The target is an SRPBCC family protein from Actinomycetes.

Target sequence: MSSPRGMIVVVETWTLAEIDAAVRASWGPDTSFATTDYMARAPGKPSRGQCGTTALVVQDLLGGDLMVADVAYEGQVEGVHYWNLMPDGSEVDLTRDQFAPGESLVNQRRVLVGRDPSSAGEQPFQVLRTRVAAALGPQ

Starting nanobody, numbered sequentially rather than by an antibody scheme: QVQLVESGGGLVQPGRSLRLSCAASGYNVSDYSNAWYRQAPGKQRELVASIYNDGSTNYADSVKGRFTISRDNGKNTVYLQMNSLKPEDTAVYYCNVREMFYWGQGTQVTVSS

The predicted pose of the binder on its target:
Amino acid sequence: MSSPRGMIVVVETWTLAEIDAAVRASWGPDTSFATTDYMARAPGKPSRGQCGTTALVVQDLLGGDLMVADVAYEGQVEGVHYWNLMPDGSEVDLTRDQFAPGESLVNQRRVLVGRDPSSAGEQPFQVLRTRVAAALGPQ
Amino acid sequence: QVQLVESGGGLVQPGRSLRLSCAASGYNVSDYSNAWYRQAPGKQRELVASIYNDGSTNYADSVKGRFTISRDNGKNTVYLQMNSLKPEDTAVYYCNVREMFYWGQGTQVTVSS
Repeated sequence: MSSPRGMIVVVETWTLAEIDAAVRASWGPDTSFATTDYMARAPGKPSRGQCGTTALVVQDLLGGDLMVADVAYEGQVEGVHYWNLMPDGSEVDLTRDQFAPGESLVNQRRVLVGRDPSSAGEQPFQVLRTRVAAALGPQ
Repeated sequence: QVQLVESGGGLVQPGRSLRLSCAASGYNVSDYSNAWYRQAPGKQRELVASIYNDGSTNYADSVKGRFTISRDNGKNTVYLQMNSLKPEDTAVYYCNVREMFYWGQGTQVTVSS
């Protein structure tokens, strides 16, 4: 968004590129809901295990719904993958690079109920959201 | 409003049994994929057992043969039957529904002589 020569008061939103850079700089073991076994299958990927918290941050910043799929490996469901359905109908997946060879997504569907801020188990999302806010700066 | 409430934890001796309950409201448990996770202090969460919407199940190797996940559609509740408990099973146990993205308070299981 740019201003011509006149002064315009603009309420800015963050671009997907800015959010992507901020989440990638902010990921850590404390920003993941993933299990030990899921993490171990792709240990060199910073995005591994970050899909749930990242999708929640994107939803918090840009709105829309969450999507979920099962992660299948050798005929077994061994994890879950979350990503975003934006209000304009486009899909956004900032952790698509998390998968090990041979993993695939099955049974893709919309998440019915999003996060609950009163939940005692919400801390990994709140850690990531706080770091992302610091990385993005003031609106 | 969707809620998941875990109960049935406690302090038990090794070799004994407990049954955990996850009472759901606001949706039908038969329509979704349910799981039990556990987390010991200072450790990452572990998947313990899953029951998928088609009724199939999956278990962590450390609990196979000892734990059974099930559901009762009439009571809208998911269970974890835990037999032959070991000190290594000590943790807070959480139920989760894959199509719902939140975590409850959990229920403490302590296995100690």

All structures and binding changes described here are computed predictions, not laboratory measurements.

The first mutant swaps two residues in the nanobody's CDR3, R98G and F101P. R98 rests against target V80 and makes a backbone hydrogen bond to Y82, while F101 sits among target F33, G52, L56 and Y82 and pairs its backbone with V113. Predicted affinity is far lower, and the starting sequence remains the working design. The complex cannot be modelled reliably, but lost side-chain packing and a distorted loop are plausible causes.

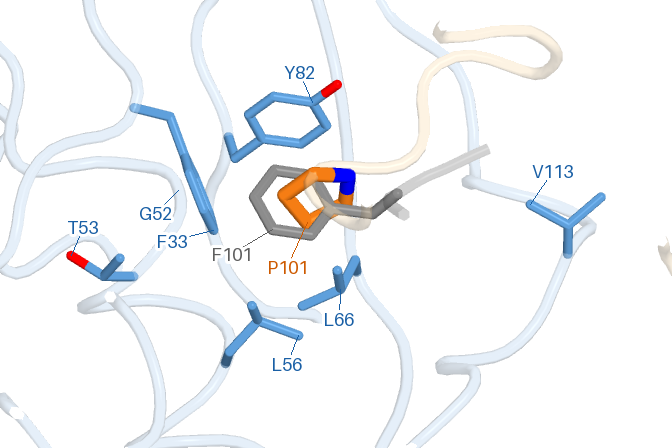
F101P near target F33, L56, Y82 and V113, with the old side chain gray, the new one orange and target residues blue. Throughout, dashed lines are the polar contacts of just the one model drawn; some don't hold up in repeat predictions, and the text doesn't count them.

R98N and E99Q come next, also in CDR3. R98 contacts target V80, and E99 forms a salt bridge with target R109 and a backbone hydrogen bond with L112. The pair is predicted to weaken binding greatly and is dropped. No dependable pose emerges. Glutamine resembles glutamate in shape but lacks its charge, so losing the salt bridge may contribute.

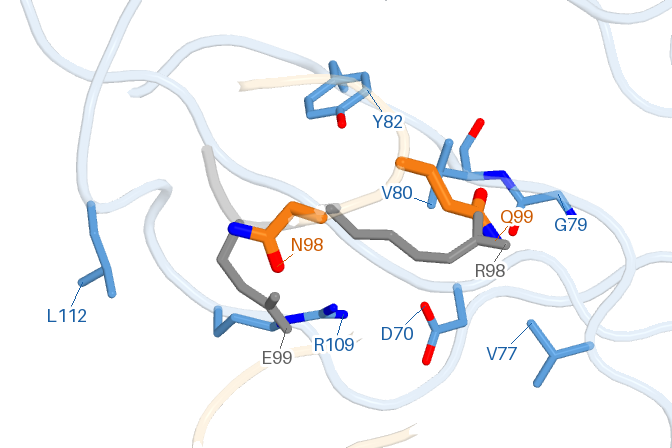
R98N and E99Q overlaid on the working design's pose, near target V80, Y82 and R109.

Another mutant joins Y52W in CDR2 to F101K. Y52 lies against target V77 and hydrogen-bonds to its backbone, while F101 occupies the pocket around target L56. Predicted affinity falls sharply, and neither swap is kept. The placement is uncertain, though a charged lysine would be costly to bury in that largely nonpolar pocket.

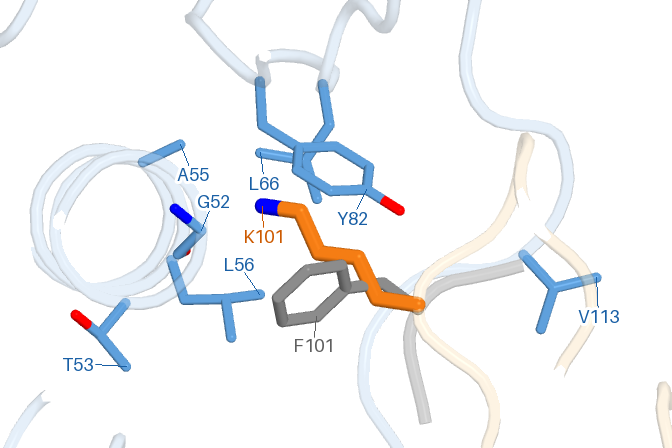
F101K overlaid on the working design's pose, near target G52, L56, L66 and Y82.

Y32I alters a CDR1 residue touching target L112, and E99N alters the partner of target R109. Together they give much lower predicted affinity and are set aside. Without a trustworthy pose the cause is open, but asparagine is both shorter than glutamate and unable to form the salt bridge.

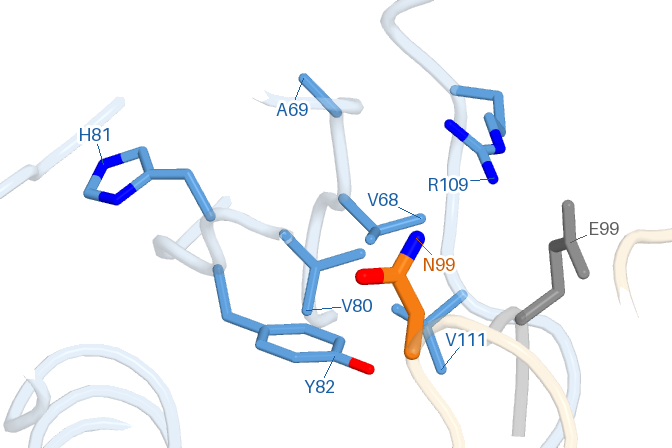
E99N overlaid on the working design's pose, near target V68, Y82 and R109.

E99R and F101Y change the acid facing target R109 and the ring beside target F33 and L56. Binding is predicted to be far weaker, so the working design stands. The model settles on no reliable arrangement. Arginine could repel target R109, and the added hydroxyl may fit the pocket poorly.

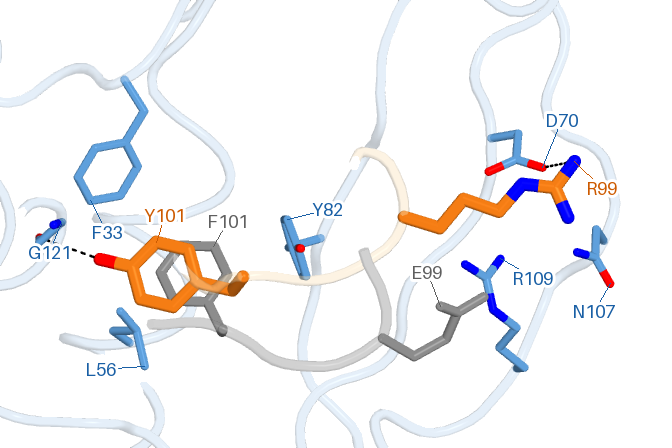
E99R and F101Y with target F33, L56, Y82 and R109.

R98I replaces the side chain on target V80, and F101M replaces the ring among target F33, G52, L56 and Y82. Predicted affinity is higher, and this mutant becomes the working design. Both new residues retain those neighbours, and I98 keeps the backbone bond to target Y82. E99 gains contact with target V68, although the nanobody loses its Y32 contact and the backbone bonds from positions 45 and 101. Isoleucine may suit the nonpolar V80 surface, and flexible methionine may adapt better to the pocket, but their contributions cannot be separated.

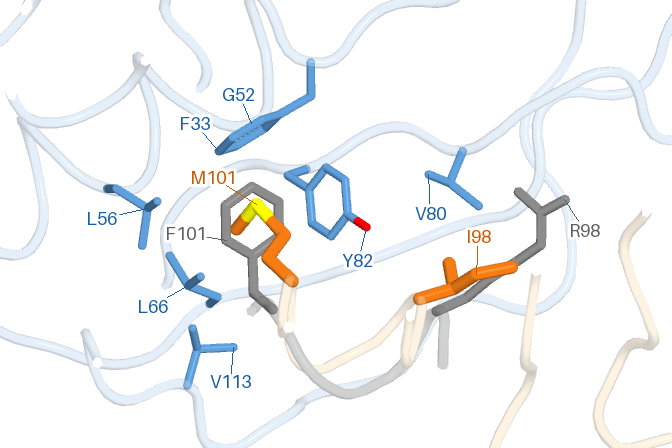
R98I and F101M with target F33, L56, V80 and Y82.

The next swaps are I98L, at the residue touching target V80, and E99L, at the one touching target V68 and R109. They are predicted to weaken binding severely and are discarded. No credible pose is found. The change at 98 is chemically mild, so suspicion falls more on removing the charge opposite target R109.

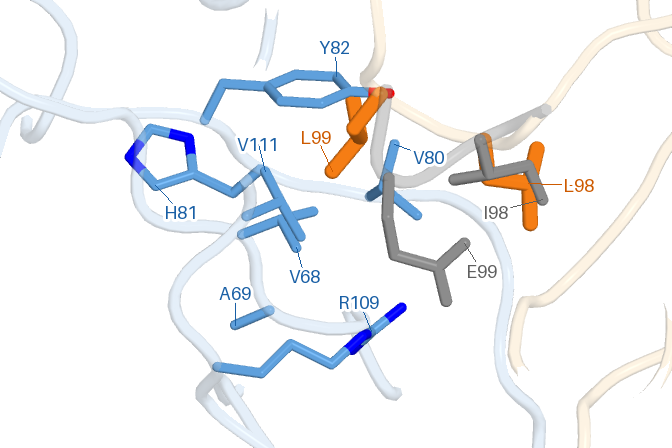
I98L and E99L overlaid on the working design's pose, near target V68, V80 and R109.

I98M changes the contact with target V80, while M101F returns the original ring to the pocket at target F33, G52, L56 and Y82. Predicted affinity is lower, and the working design keeps I98 and M101. Both replacements touch the same neighbours as before, and Y32 regains target L112, so the contacts do not explain the decline.

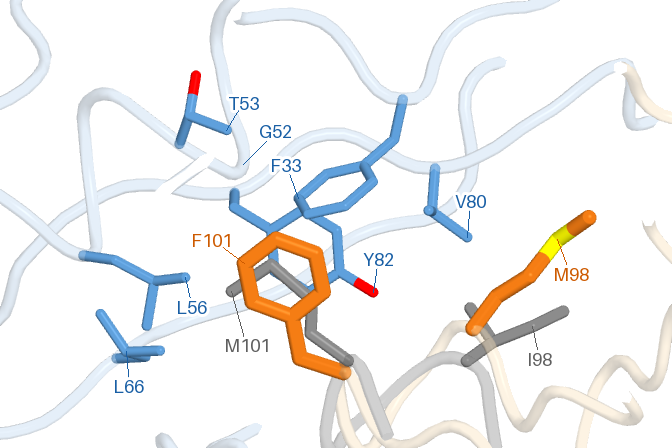
I98M and M101F with target F33, L56, V80 and Y82.

In another CDR3 mutant, I98P is paired with Y102D. I98 meets target V80 and Y82, and Y102 lies against target D116 and S119. Predicted affinity is essentially unchanged, and the swaps are not adopted. Proline preserves the interactions at 98, but D102 brings a like charge near target D116. Framework Q44 and R45 gain hydrogen bonds and Y32 touches target L112, while E99 loses target V68 and M101 loses target F33. These shifts may roughly cancel.

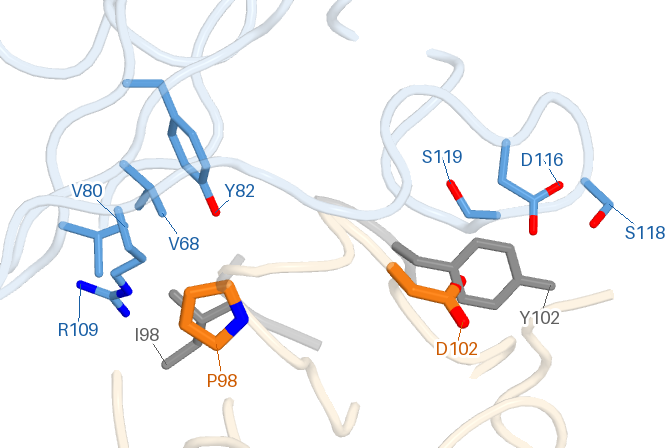
I98P and Y102D with target V80, Y82, D116 and S119.

Y52Q removes the ring on target V77, and M101S shortens the side chain in the pocket around target L56. A large drop in predicted affinity follows, leaving the working design as it was. The pose is unresolved, but small, polar serine would probably leave the pocket underfilled.

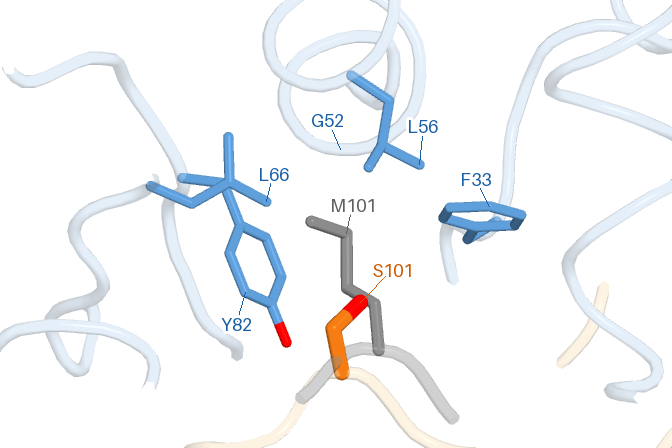
M101S with target F33, G52, L56, L66 and Y82.

D31S changes a CDR1 residue with no consistent target contact, and M100L changes a CDR3 residue that only grazes target V113. This mutant is predicted to strengthen binding and becomes the working design. L100 nestles against target V111 and V113 and makes a backbone hydrogen bond to R115, while S31 still has no regular partner. A better nonpolar fit for leucine is the likelier explanation, although it is not tested alone.

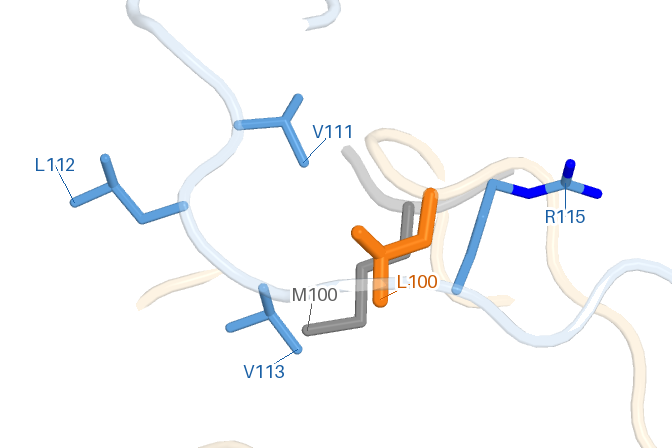
M100L with target V111, L112, V113 and R115.

D54V removes a CDR2 acid lying near the like-charged target D70, and E99I replaces the acid that meets target V68 and R109. Predicted affinity is much lower, and both swaps are abandoned. No reliable complex is obtained. Any relief of repulsion at 54 is probably outweighed by the missing salt bridge.

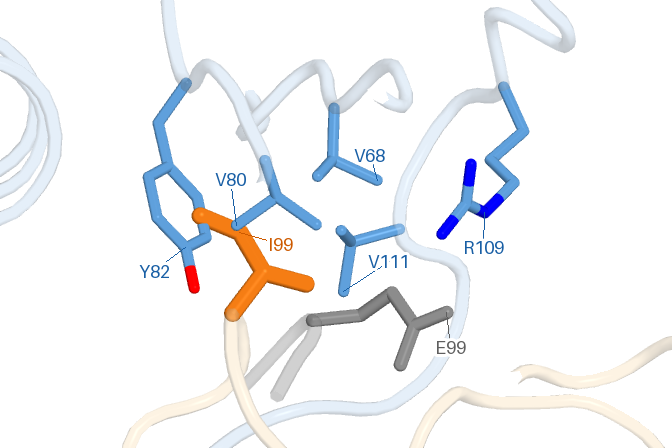
E99I overlaid on the working design's pose, near target V68, Y82 and R109.

Y52N and M101V follow. Y52 now covers target V77 and V80, and M101 still contacts target F33, G52, L56 and Y82. The swaps are predicted to weaken binding markedly and are not retained. Although the pose is uncertain, valine may be too short to fill the pocket, which would suggest that being nonpolar is not enough there.

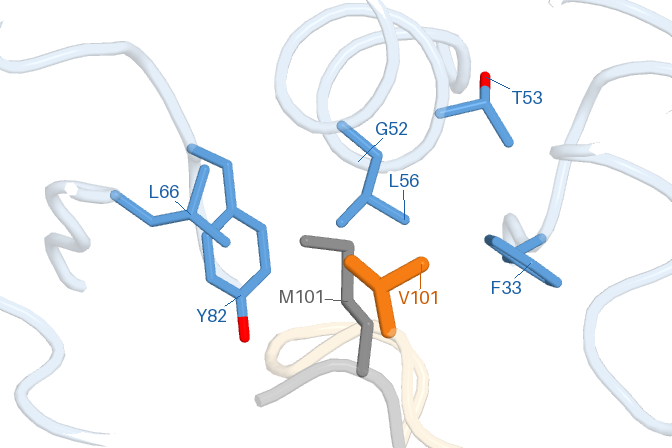
M101V with target F33, G52, L56 and Y82.

G26D in CDR1 and N53A in CDR2 alter peripheral positions, as G26 brushes target V113 and N53 lightly meets target N107 and R109. Predicted affinity is lower, so the working design is unchanged. Neither replacement keeps a consistent contact. These faint interactions may matter, or losing glycine may strain CDR1.

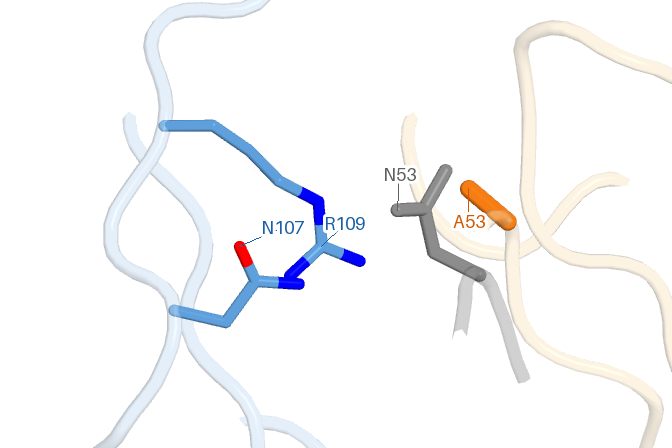
N53A with target N107 and R109.

V29F enlarges a CDR1 residue that has no stable target contact, and Y52R replaces the ring over target V77 and V80. Predicted affinity rises, and both swaps enter the working design. F29 likewise has no lasting contact, and R52 only skims target D70 and V77, so the contacts offer little explanation. Attraction to target D70 or an effect of F29 on loop shape is possible.

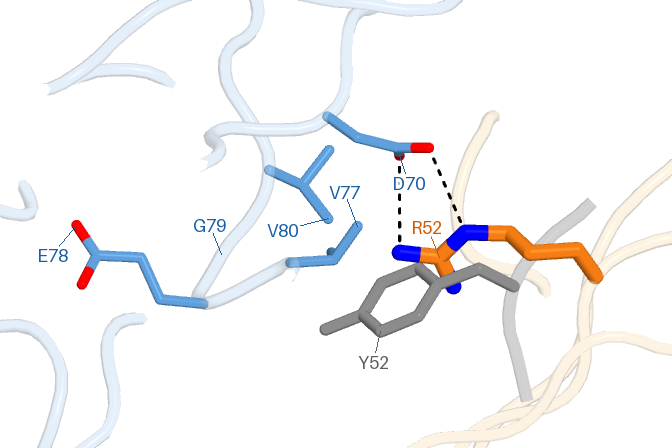
Y52R with target D70, V77, E78 and V80.

N58G removes a CDR2 side chain that just reaches target V77, while Y102S removes the ring against target D116 and S119. The mutant is predicted to weaken binding and is passed over. G58 has no persistent contact, and S102 only grazes target E122. Reduced contact area at the edges of the interface may be responsible.

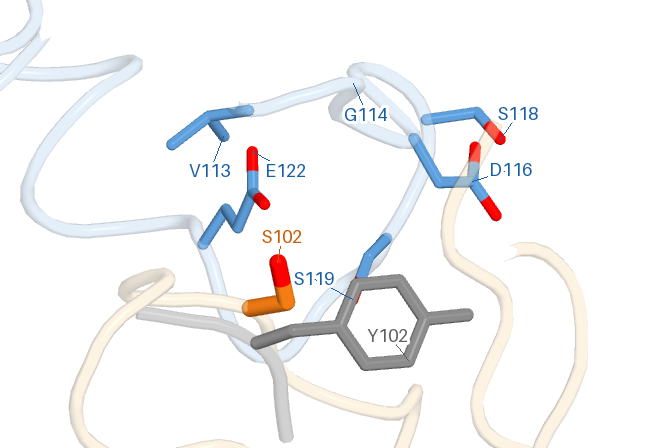
Y102S with target D116, S119 and E122.

I98E and Y102K introduce charges where I98 meets target V80 and Y102 meets target D116 and S119. Predicted affinity is far lower, and the working design stays. There is no dependable pose to inspect. An acid may be poorly tolerated against target V80, whereas the original arginine could offer it a longer nonpolar stem.

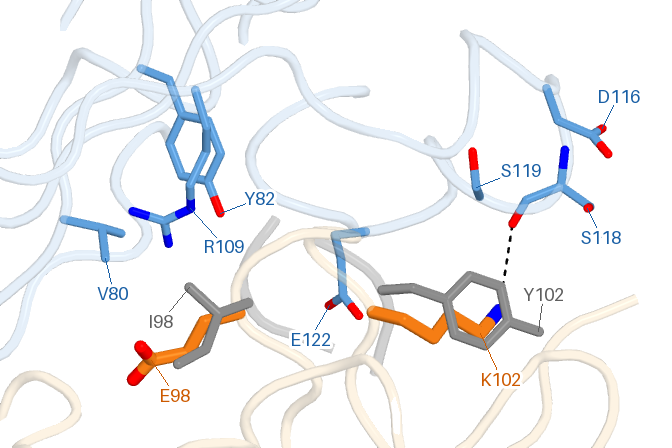
I98E and Y102K with target V80, Y82, D116 and E122.

R52Y restores tyrosine where arginine skims target D70 and V77, and D54S changes a nearby CDR2 residue that currently has no regular contact. The pair is predicted to strengthen binding and is carried into the working design. Y52 again covers target V77 and V80, and S54 lightly touches target D70 and N107. N53 gains a hydrogen bond to target N107, and the T57 backbone gains one to target Q76. Removing an acid near target D70 may let CDR2 settle closer while the ring restores packing.

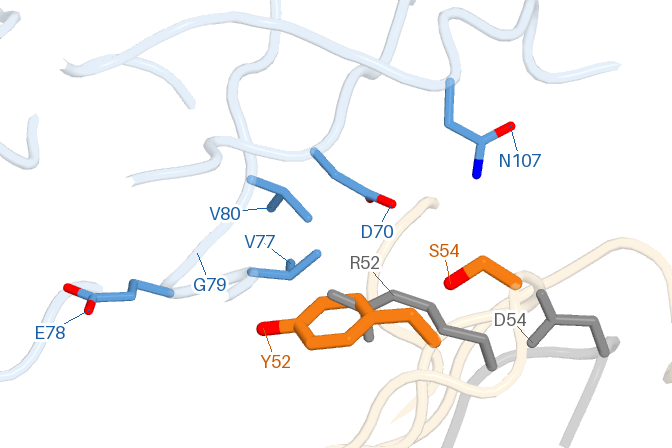
R52Y and D54S with target D70, V77, V80 and N107.

This last mutant is the best overall, with a confidently modelled interface and far higher predicted affinity than the starting nanobody. It carries V29F, D31S, D54S, R98I, M100L and F101M.

Final sequence: QVQLVESGGGLVQPGRSLRLSCAASGYNFSSYSNAWYRQAPGKQRELVASIYNSGSTNYADSVKGRFTISRDNGKNTVYLQMNSLKPEDTAVYYCNVIELMYWGQGTQVTVSS

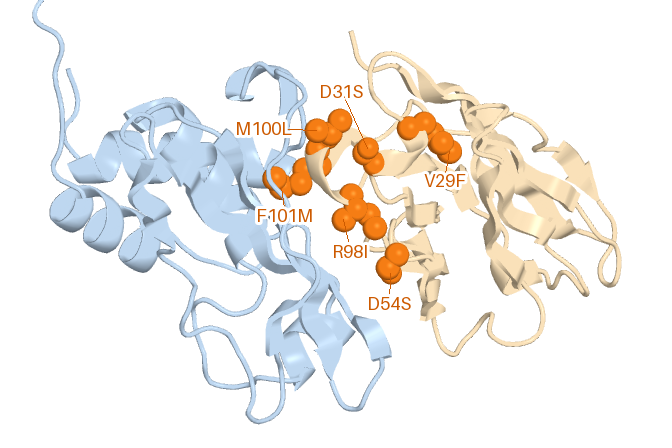
The final complex, with the target pale blue, the nanobody pale orange and side chains that differ from the start as orange spheres.

The predictions favor an interface centred on nanobody positions 98 to 101. Position 98 suits isoleucine against target V80, with a backbone bond to Y82, and can accommodate proline. Position 99 calls for glutamate opposite target R109, as every mutant replacing it has far lower predicted affinity. Leucine at 100 fits target V111 and V113. Position 101 favors a long or bulky nonpolar side chain among target F33, G52, L56 and Y82, with methionine in the best designs and phenylalanine tolerated.

Around this core, the models favor tyrosine at 52 over target V77 and V80, asparagine at 53 bonding to target N107, and a small neutral residue at 54 near target D70. They argue against losing the charge at 99, placing short, polar or charged residues at 101, putting an acid at 98, or stripping away peripheral contacts. Because every mutant combines two swaps, these single-position preferences remain inferences.